The starting design was a 92-residue helical minibinder that rested its first two helices, and the loop between them, against the strands and adjoining loops of bis(5'-nucleosyl)-tetraphosphatase [asymmetrical] from a Thermoplasmata archaeon. All structures and binding outcomes here were computed, and none was measured.

Target sequence: MKPGTLPFRADAPIVPELSAGAVVVYEPSGEFLLIHLADEDRWCLPKGHVDPGESLAQAARREIVEETGIDSVDLREEIGEIAYRFYRPREGSNVLKTAIYFLAYTPTRSVRLEPIFDRHAWLAPEEALSTVTYETDRTVVARARDRVRSPRSPGRPSGPARP

Starting binder: MTAKELFHQIEILITVLKRTPSVTLDEALNMNLTLADQVSGYVKEIAETFRKNAEKAAKKVEGSPDADKLMREAGVKLTEELLAALKKEAAK

Modelled complex:
């Protein structure tokens, strides 16, 4: 359950919500991108709702561009899903929100944040793991860390200069 | 709620049910029944608009020497407009 939210009400309708996001990796260093949501004081991953007609991959790529300005991403495999459960009193409904995350690689560290985010950080995987605010996001970061450390990971050694 | 929004809600539920292993039987049932209510509400809104338009048309031709013919013609037009509106929404 996310901090600052209300728990499910037993007799309220449940409305599903669907988001897609990514762990964005800087190819030369293997660092993960985190962004800071100013009004919640929260370190998080790029993520947003899936729009009508979008695939999960399309939504993740669009949200990376919209939230971080990074438009040169190699979107790879899905690294997991997480679910949030909370009550939304204004609508009188419970929300079951599924967020699905991709692993994404970029050759650039150049970030232009959407205004609701006040700062960003490129962090080694272990630092990113300890920095994300929500436990559910930490689960996704851990999966990304394990994926990039795996012998089956396609990752190439850092080395030659990049464009 | 528009047809586009309703179809999007349907696609969301399909994906959530397929991709969220933690969903319980009771949660899945609740979400399906909630969607059923949304579908019913959408259809009801369309039906109410059509009913109001038919009643308006009947009132306009009431008392005319050709009222029966005029109402048949109005009814065809209204029904064609409803079909076209539903087709347009379904294409989005």
């Amino acid at each position: 359950m996310k901090p600052g939210t209300l728990p499910f009400r037993a007799d309220a309708p449940i409305v599903p919500e669907l988001s897609a996001g990514a762990v964005v990796v800087y190819e030369p260093s293997g660092e993960f991108l985190l962004i800071h949501l100013a009004d919640e004081d929260r370190w998080c991953l790029p993520k947003g709702h899936v729009d009508p007609g979008e695939s999960l991959a399309q939504a993740a790529r669009r949200e990376i561009v919209e939230e971080t300005g990074i438009d040169s991403v190699d979107l790879r495999e899905e690294i997991g899903e997480i679910a949030y459960r909370f009550y939304r009193p204004r609508e009188g409904s419970n929300v079951l929100k599924t967020a699905i995350y991709f692993l994404a690689y970029t050759p650039t560290r150049s970030v232009r944040l959407e205004p609701i985010f006040d700062r960003h950080a490129w962090l080694a995987p272990e630092e990113a793991l300890s920095t994300v605010t929500y436990e559910t996001d930490r689960t996704v970061v851990a999966r990304a860390r394990d994926r990039v450390r795996s012998p089956r990971s396609p990752g190439r050694p850092s080395g030659p200069a990049r464009p | 709620m528009t047809a586009k929004e309703l179809f999007h809600q349907i696609e969301i539920l399909i994906t959530v049910l397929k991709r969220t292993p933690s969903v319980t039987l009771d949660e899945a049932l609740n979400m399906n029944l909630t969607l059923a209510d949304q579908v019913s509400g959408y259809v009801k809104e369309i039906a109410e608009t059509f009913r109001k338009n038919a009643e308006k048309a009947a009132k306009k031709v009431e008392g005319s020497p050709d009222a029966d013919k005029l109402m048949r013609e109005a009814g065809v037009k209204l029904t064609e407009e409803l079909l076209a509106a539903l087709k347009k929404e379904a294409a989005k």

Residues belong to the binder unless labelled as the target's. Helix 1 ran from target P52 across target P16 and L18 to a salt bridge between R19 and target E78. The loop hydrogen-bonded to target T98 and R85, while helix 2 covered target P13 and I14.

In the first step, E11K+N32Q appeared to boost predicted binding and became the parent sequence, the design against which further substitutions were judged. Neither position touched the target steadily before or after, so the contacts left the gain unexplained.

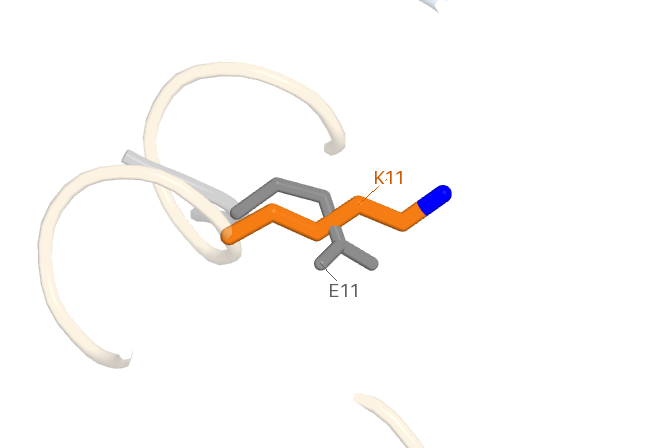
E11K, with no target residue near enough to draw; close-ups show old side chains in gray, new ones in orange and target residues in blue. Only one of the repeated predictions is pictured each time, with dashes for its possible hydrogen bonds; the text goes by what most predictions agree on, which may be fewer bonds.

For T20H+V23N, the computed binding call was much weaker, and the parent sequence stayed. In the loop, H20 lay against target A83 and T98 without threonine's hydrogen bond to the latter. N23 only grazed target L96, where valine had packed, suggesting that a polar amide suited this nonpolar spot poorly.

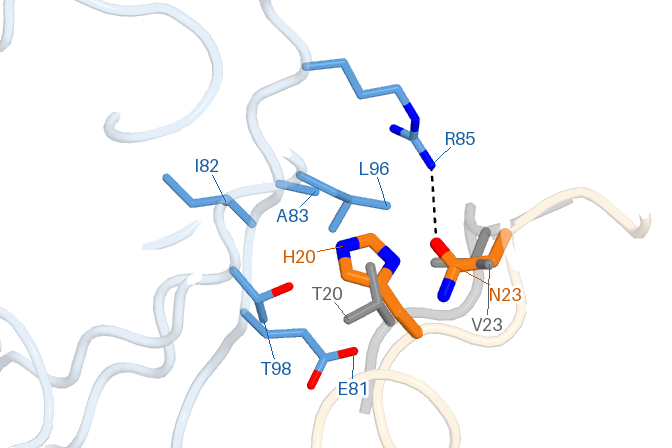
T20H+V23N beside target A83, R85, L96 and T98.

With L13E+V16D+P21R+E27V, predicted affinity fell sharply, and no reliable placement emerged. L13 and V16 had covered target P16, P21 had met target E81, and E27 had paired with target R85. Burying two carboxylates against a proline while removing a salt bridge was plausibly costly.

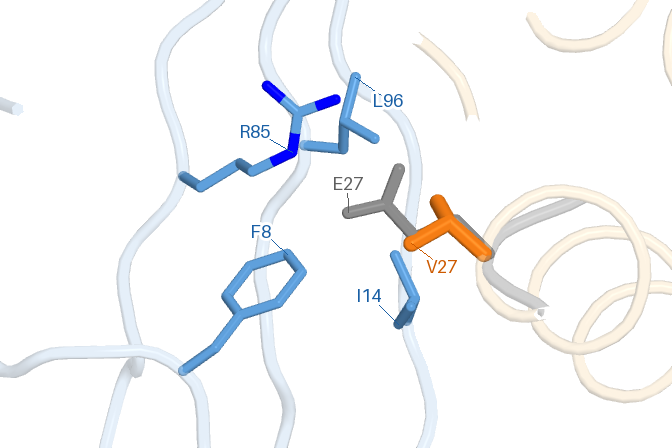
E27V, overlaid on the parent's pose, near target F8, I14, R85 and L96.

T15V+S22P appeared to compromise modelled binding severely. V15 still touched target L18, but P22 kept only the backbone hydrogen bond to target R85, losing the one from serine's hydroxyl. Neighbouring P21 and V23 also lost their contacts, hinting that proline had reshaped the loop.

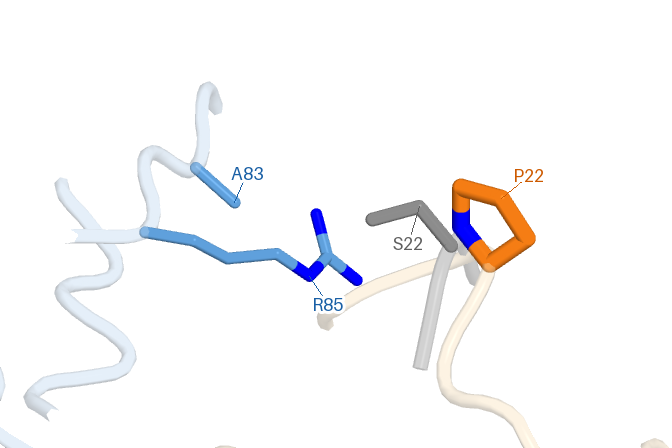
S22P beside target A83 and R85.

The prediction for R19Q+V23Y was far below the parent sequence. Q19 stayed against target I100 but reduced the salt bridge with target E78 to a hydrogen bond. Y23 retained target L96 and bonded to target T98, while V16 shifted off target P16. Lost charge pairing or the bulkier ring could have been responsible.

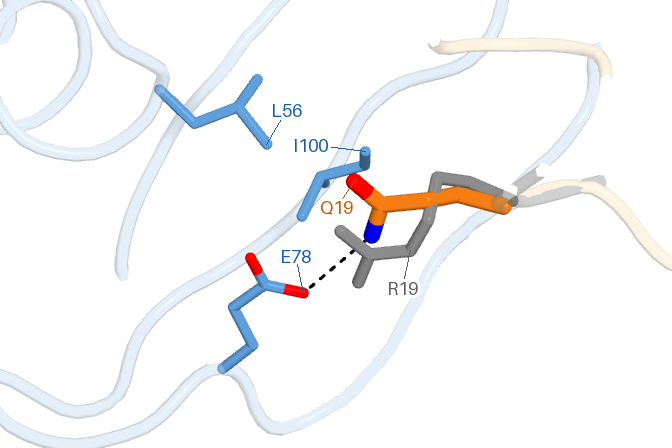
R19Q with target L56, E78 and I100.

Variant I12Y+R19K+T20I+E27D also had greatly decreased predicted affinity. Y12 added a hydrogen bond to the backbone of target V50, and K19 and D27 preserved both salt bridges. However, I20 could not hydrogen-bond to target T98, S22 lost a bond to target R85, and V23 left target L96. New contacts apparently did not make up for a loosened loop.

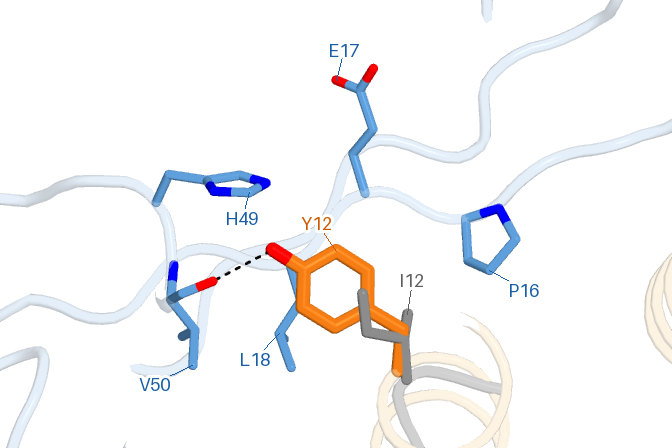
I12Y among target P16, E17, L18, H49 and V50.

In the model, P21L+M31Q weakened binding considerably. L21 lost proline's contact with target E81. On helix 2, methionine had reached target I14, P16 and L96, whereas glutamine met only target I14, and N30 lost its bond to target A12. A more flexible loop or a polar group in a nonpolar patch might explain the drop.

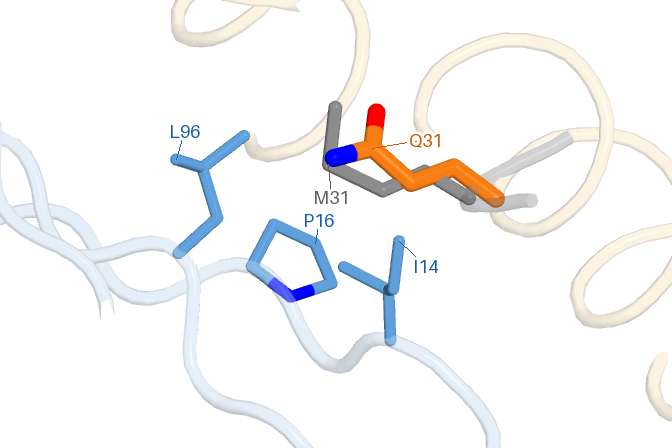
M31Q facing target I14, P16 and L96.

For E5K+Q9R+M31A+E62K, the computed call improved, making it the new parent sequence. A31 touched only target I14, but V16 now reached target L96 and T34 hydrogen-bonded to the backbone of target I14. Q9 had brushed target V15 and P16; none of the three new basic residues made steady contact. Closer seating or added positive charge may have helped, though neither was tested alone.

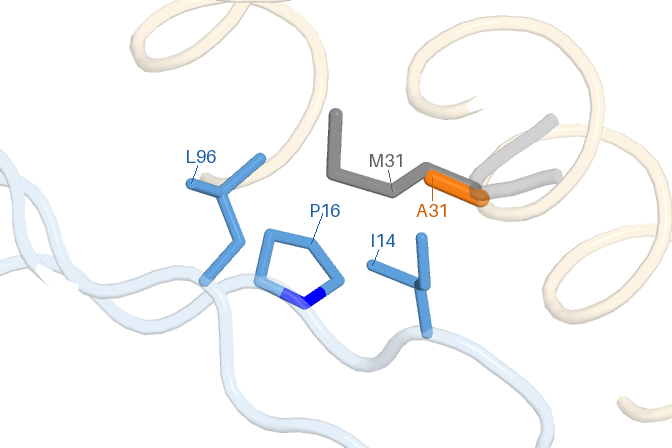
M31A facing target I14, P16 and L96.

With K4Q+N30M, predicted affinity decreased. Q4 gave up lysine's contact with target P52. M30 still lay on target P13 and I14 but could not reproduce asparagine's hydrogen bonds to the backbone of target A12 and I14, which probably wanted a polar partner.

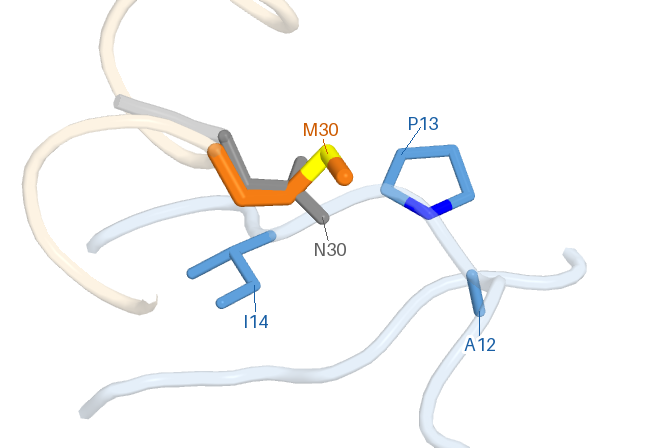
N30M alongside target A12, P13 and I14.

N30W+A31I likewise appeared to compromise modelled binding. Tryptophan kept the packing at position 30 and forfeited the same two hydrogen bonds. I31 reached target P16, but V16 left target L96 and T34 stopped packing against target I14. The shared loss pointed toward asparagine's value, although both of its replacements came with another substitution.

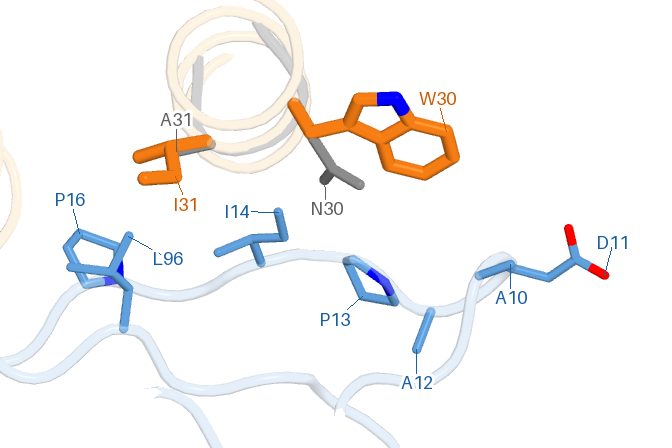
N30W+A31I near target A12, P13, I14, P16 and L96.

The binding prediction for R9H+L13A+R19I+A31G dropped steeply, with no dependable docked arrangement. The substitutions shortened the side chain on target P16, removed the charge facing target E78 and put glycine in helix 2. Any of these could have undermined the fit.

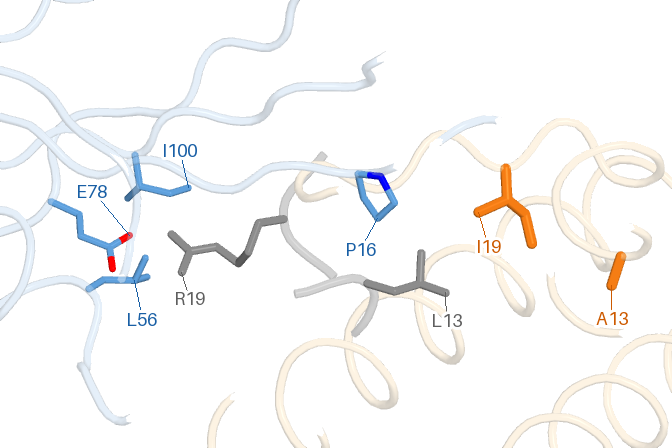
R19I and L13A, overlaid on the parent's pose, near target P16, L56, E78 and I100.

Variant R19W+P21F had far lower predicted affinity and could not be placed with confidence either. Tryptophan could not form arginine's salt bridge with target E78. P21 had only skimmed target E81 in this parent, so any cost of replacing it may have come from loop shape or bulk.

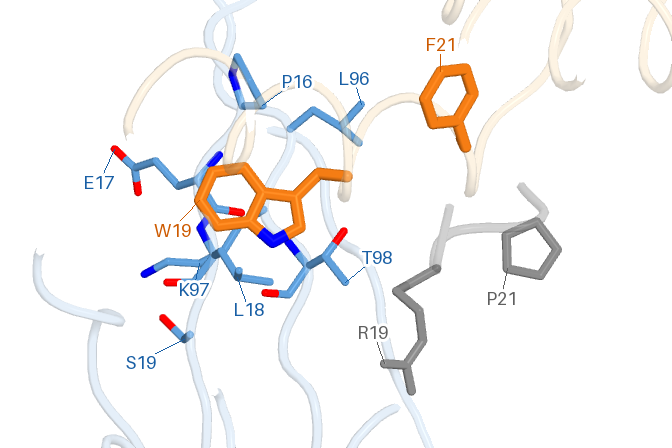
R19W+P21F, overlaid on the parent's pose, with target P16, E17, L18, L96 and T98.

H8F+I12Q+V23M+A31Y appeared to cut modelled binding heavily. F8 kept target D51 and P52 but lacked histidine's hydrogen bond to the backbone of target V50. Q12 held target L18 while losing target P16 and E17. M23 stayed on target L96, and Y31 spread across target I14, V15, P16 and L96, perhaps crowding L13 and V16, which each lost a contact.

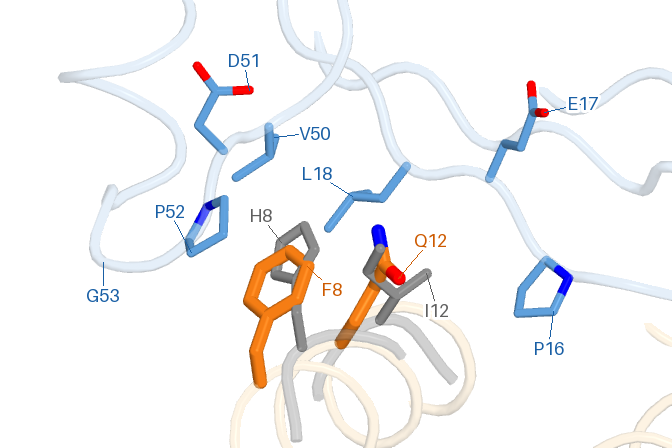
H8F+I12Q near target P16, E17, L18, V50, D51 and P52.

For K4F+E27Q, the computed call improved, and this variant became the parent sequence. F4 replaced lysine against target P52, and aromatic rings often pack well on proline. Q27 exchanged the salt bridge with target R85 for a hydrogen bond, keeping target I14 but losing target F8. Either substitution could have supplied the gain, and a charge at position 27 seemed dispensable.

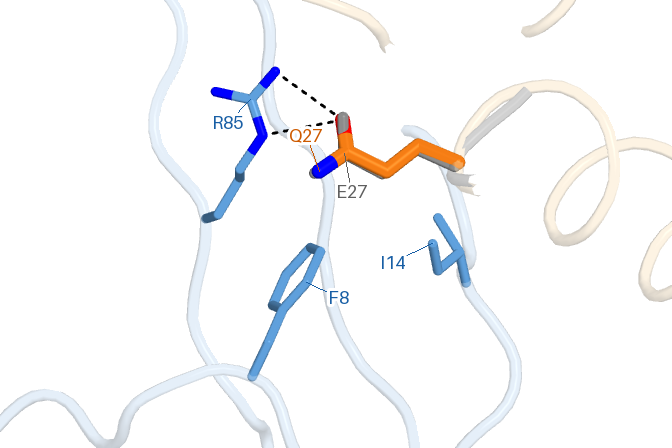
E27Q with target F8, I14 and R85.

With L25A+Q27E, predicted affinity decreased sharply. E27 restored the salt bridge with target R85, but T34 lost its hydrogen bond and packing with target I14. Position 25 had no steady target contact in either form. Because earlier parents had tolerated glutamate at 27, the leucine may have been supporting the binder's own fold.

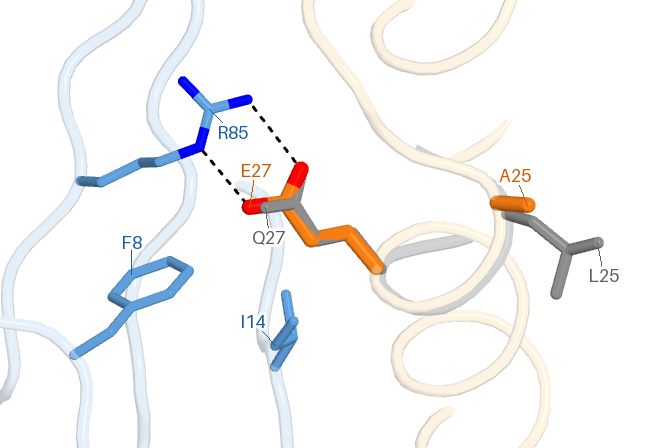
L25A+Q27E, with target F8, I14 and R85.

A31M+A54G appeared roughly neutral for predicted binding, and the parent sequence was retained. Methionine regained target P16 and L96, while position 54 on helix 3 stayed clear of the target. Unless the two effects cancelled, the extra packing added little, which cast doubt on alanine as the source of the earlier gain.

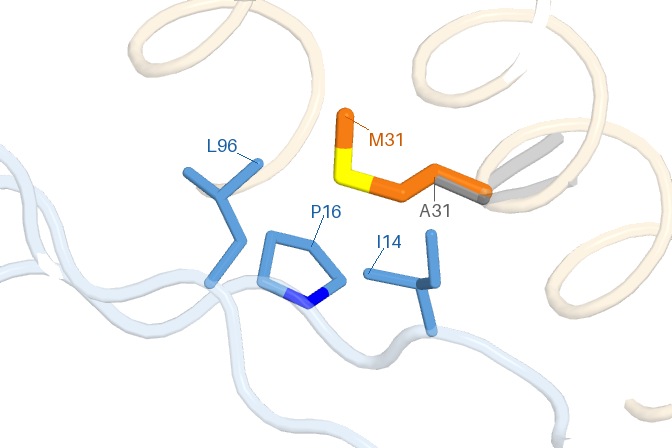
A31M facing target I14, P16 and L96.

The best design carried K4F+E5K+Q9R+E11K+E27Q+M31A+N32Q+E62K. It was predicted to bind far better than the start, with a confidently modelled interface.

Final binder: MTAFKLFHRIKILITVLKRTPSVTLDQALNAQLTLADQVSGYVKEIAETFRKNAEKAAKKVKGSPDADKLMREAGVKLTEELLAALKKEAAK

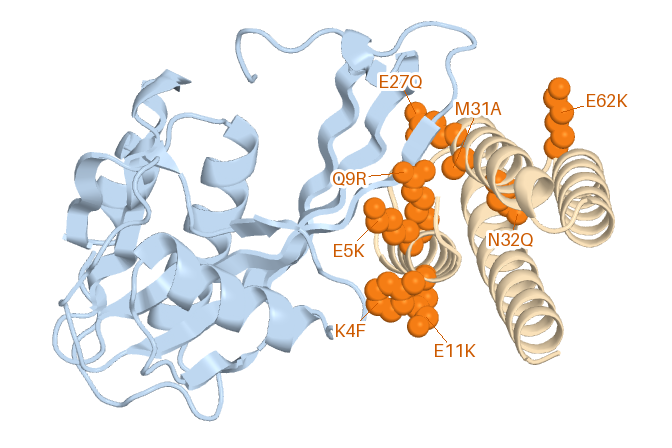
The final complex, with the target pale blue, the binder pale orange and side chains changed from the start as orange spheres.

With the caveat that substitutions always came in groups, the predictions favored a nonpolar centre, with I12, L13, T15, V16 and V23 covering target P16, L18 and L96. Around it they favored specific polar partners: H8 for the backbone of target V50, R19 for target E78, T20 for target T98, S22 and Q27 for target R85, and N30 and T34 for the backbone of target A12 and I14. Phenylalanine at position 4 suited target P52, and position 31 accepted alanine or methionine. They argued against charged or amide side chains in the centre, trading hydrogen bonds for bulk, removing the positive charge at 19, disturbing the loop from 20 to 23, and possibly trimming L25.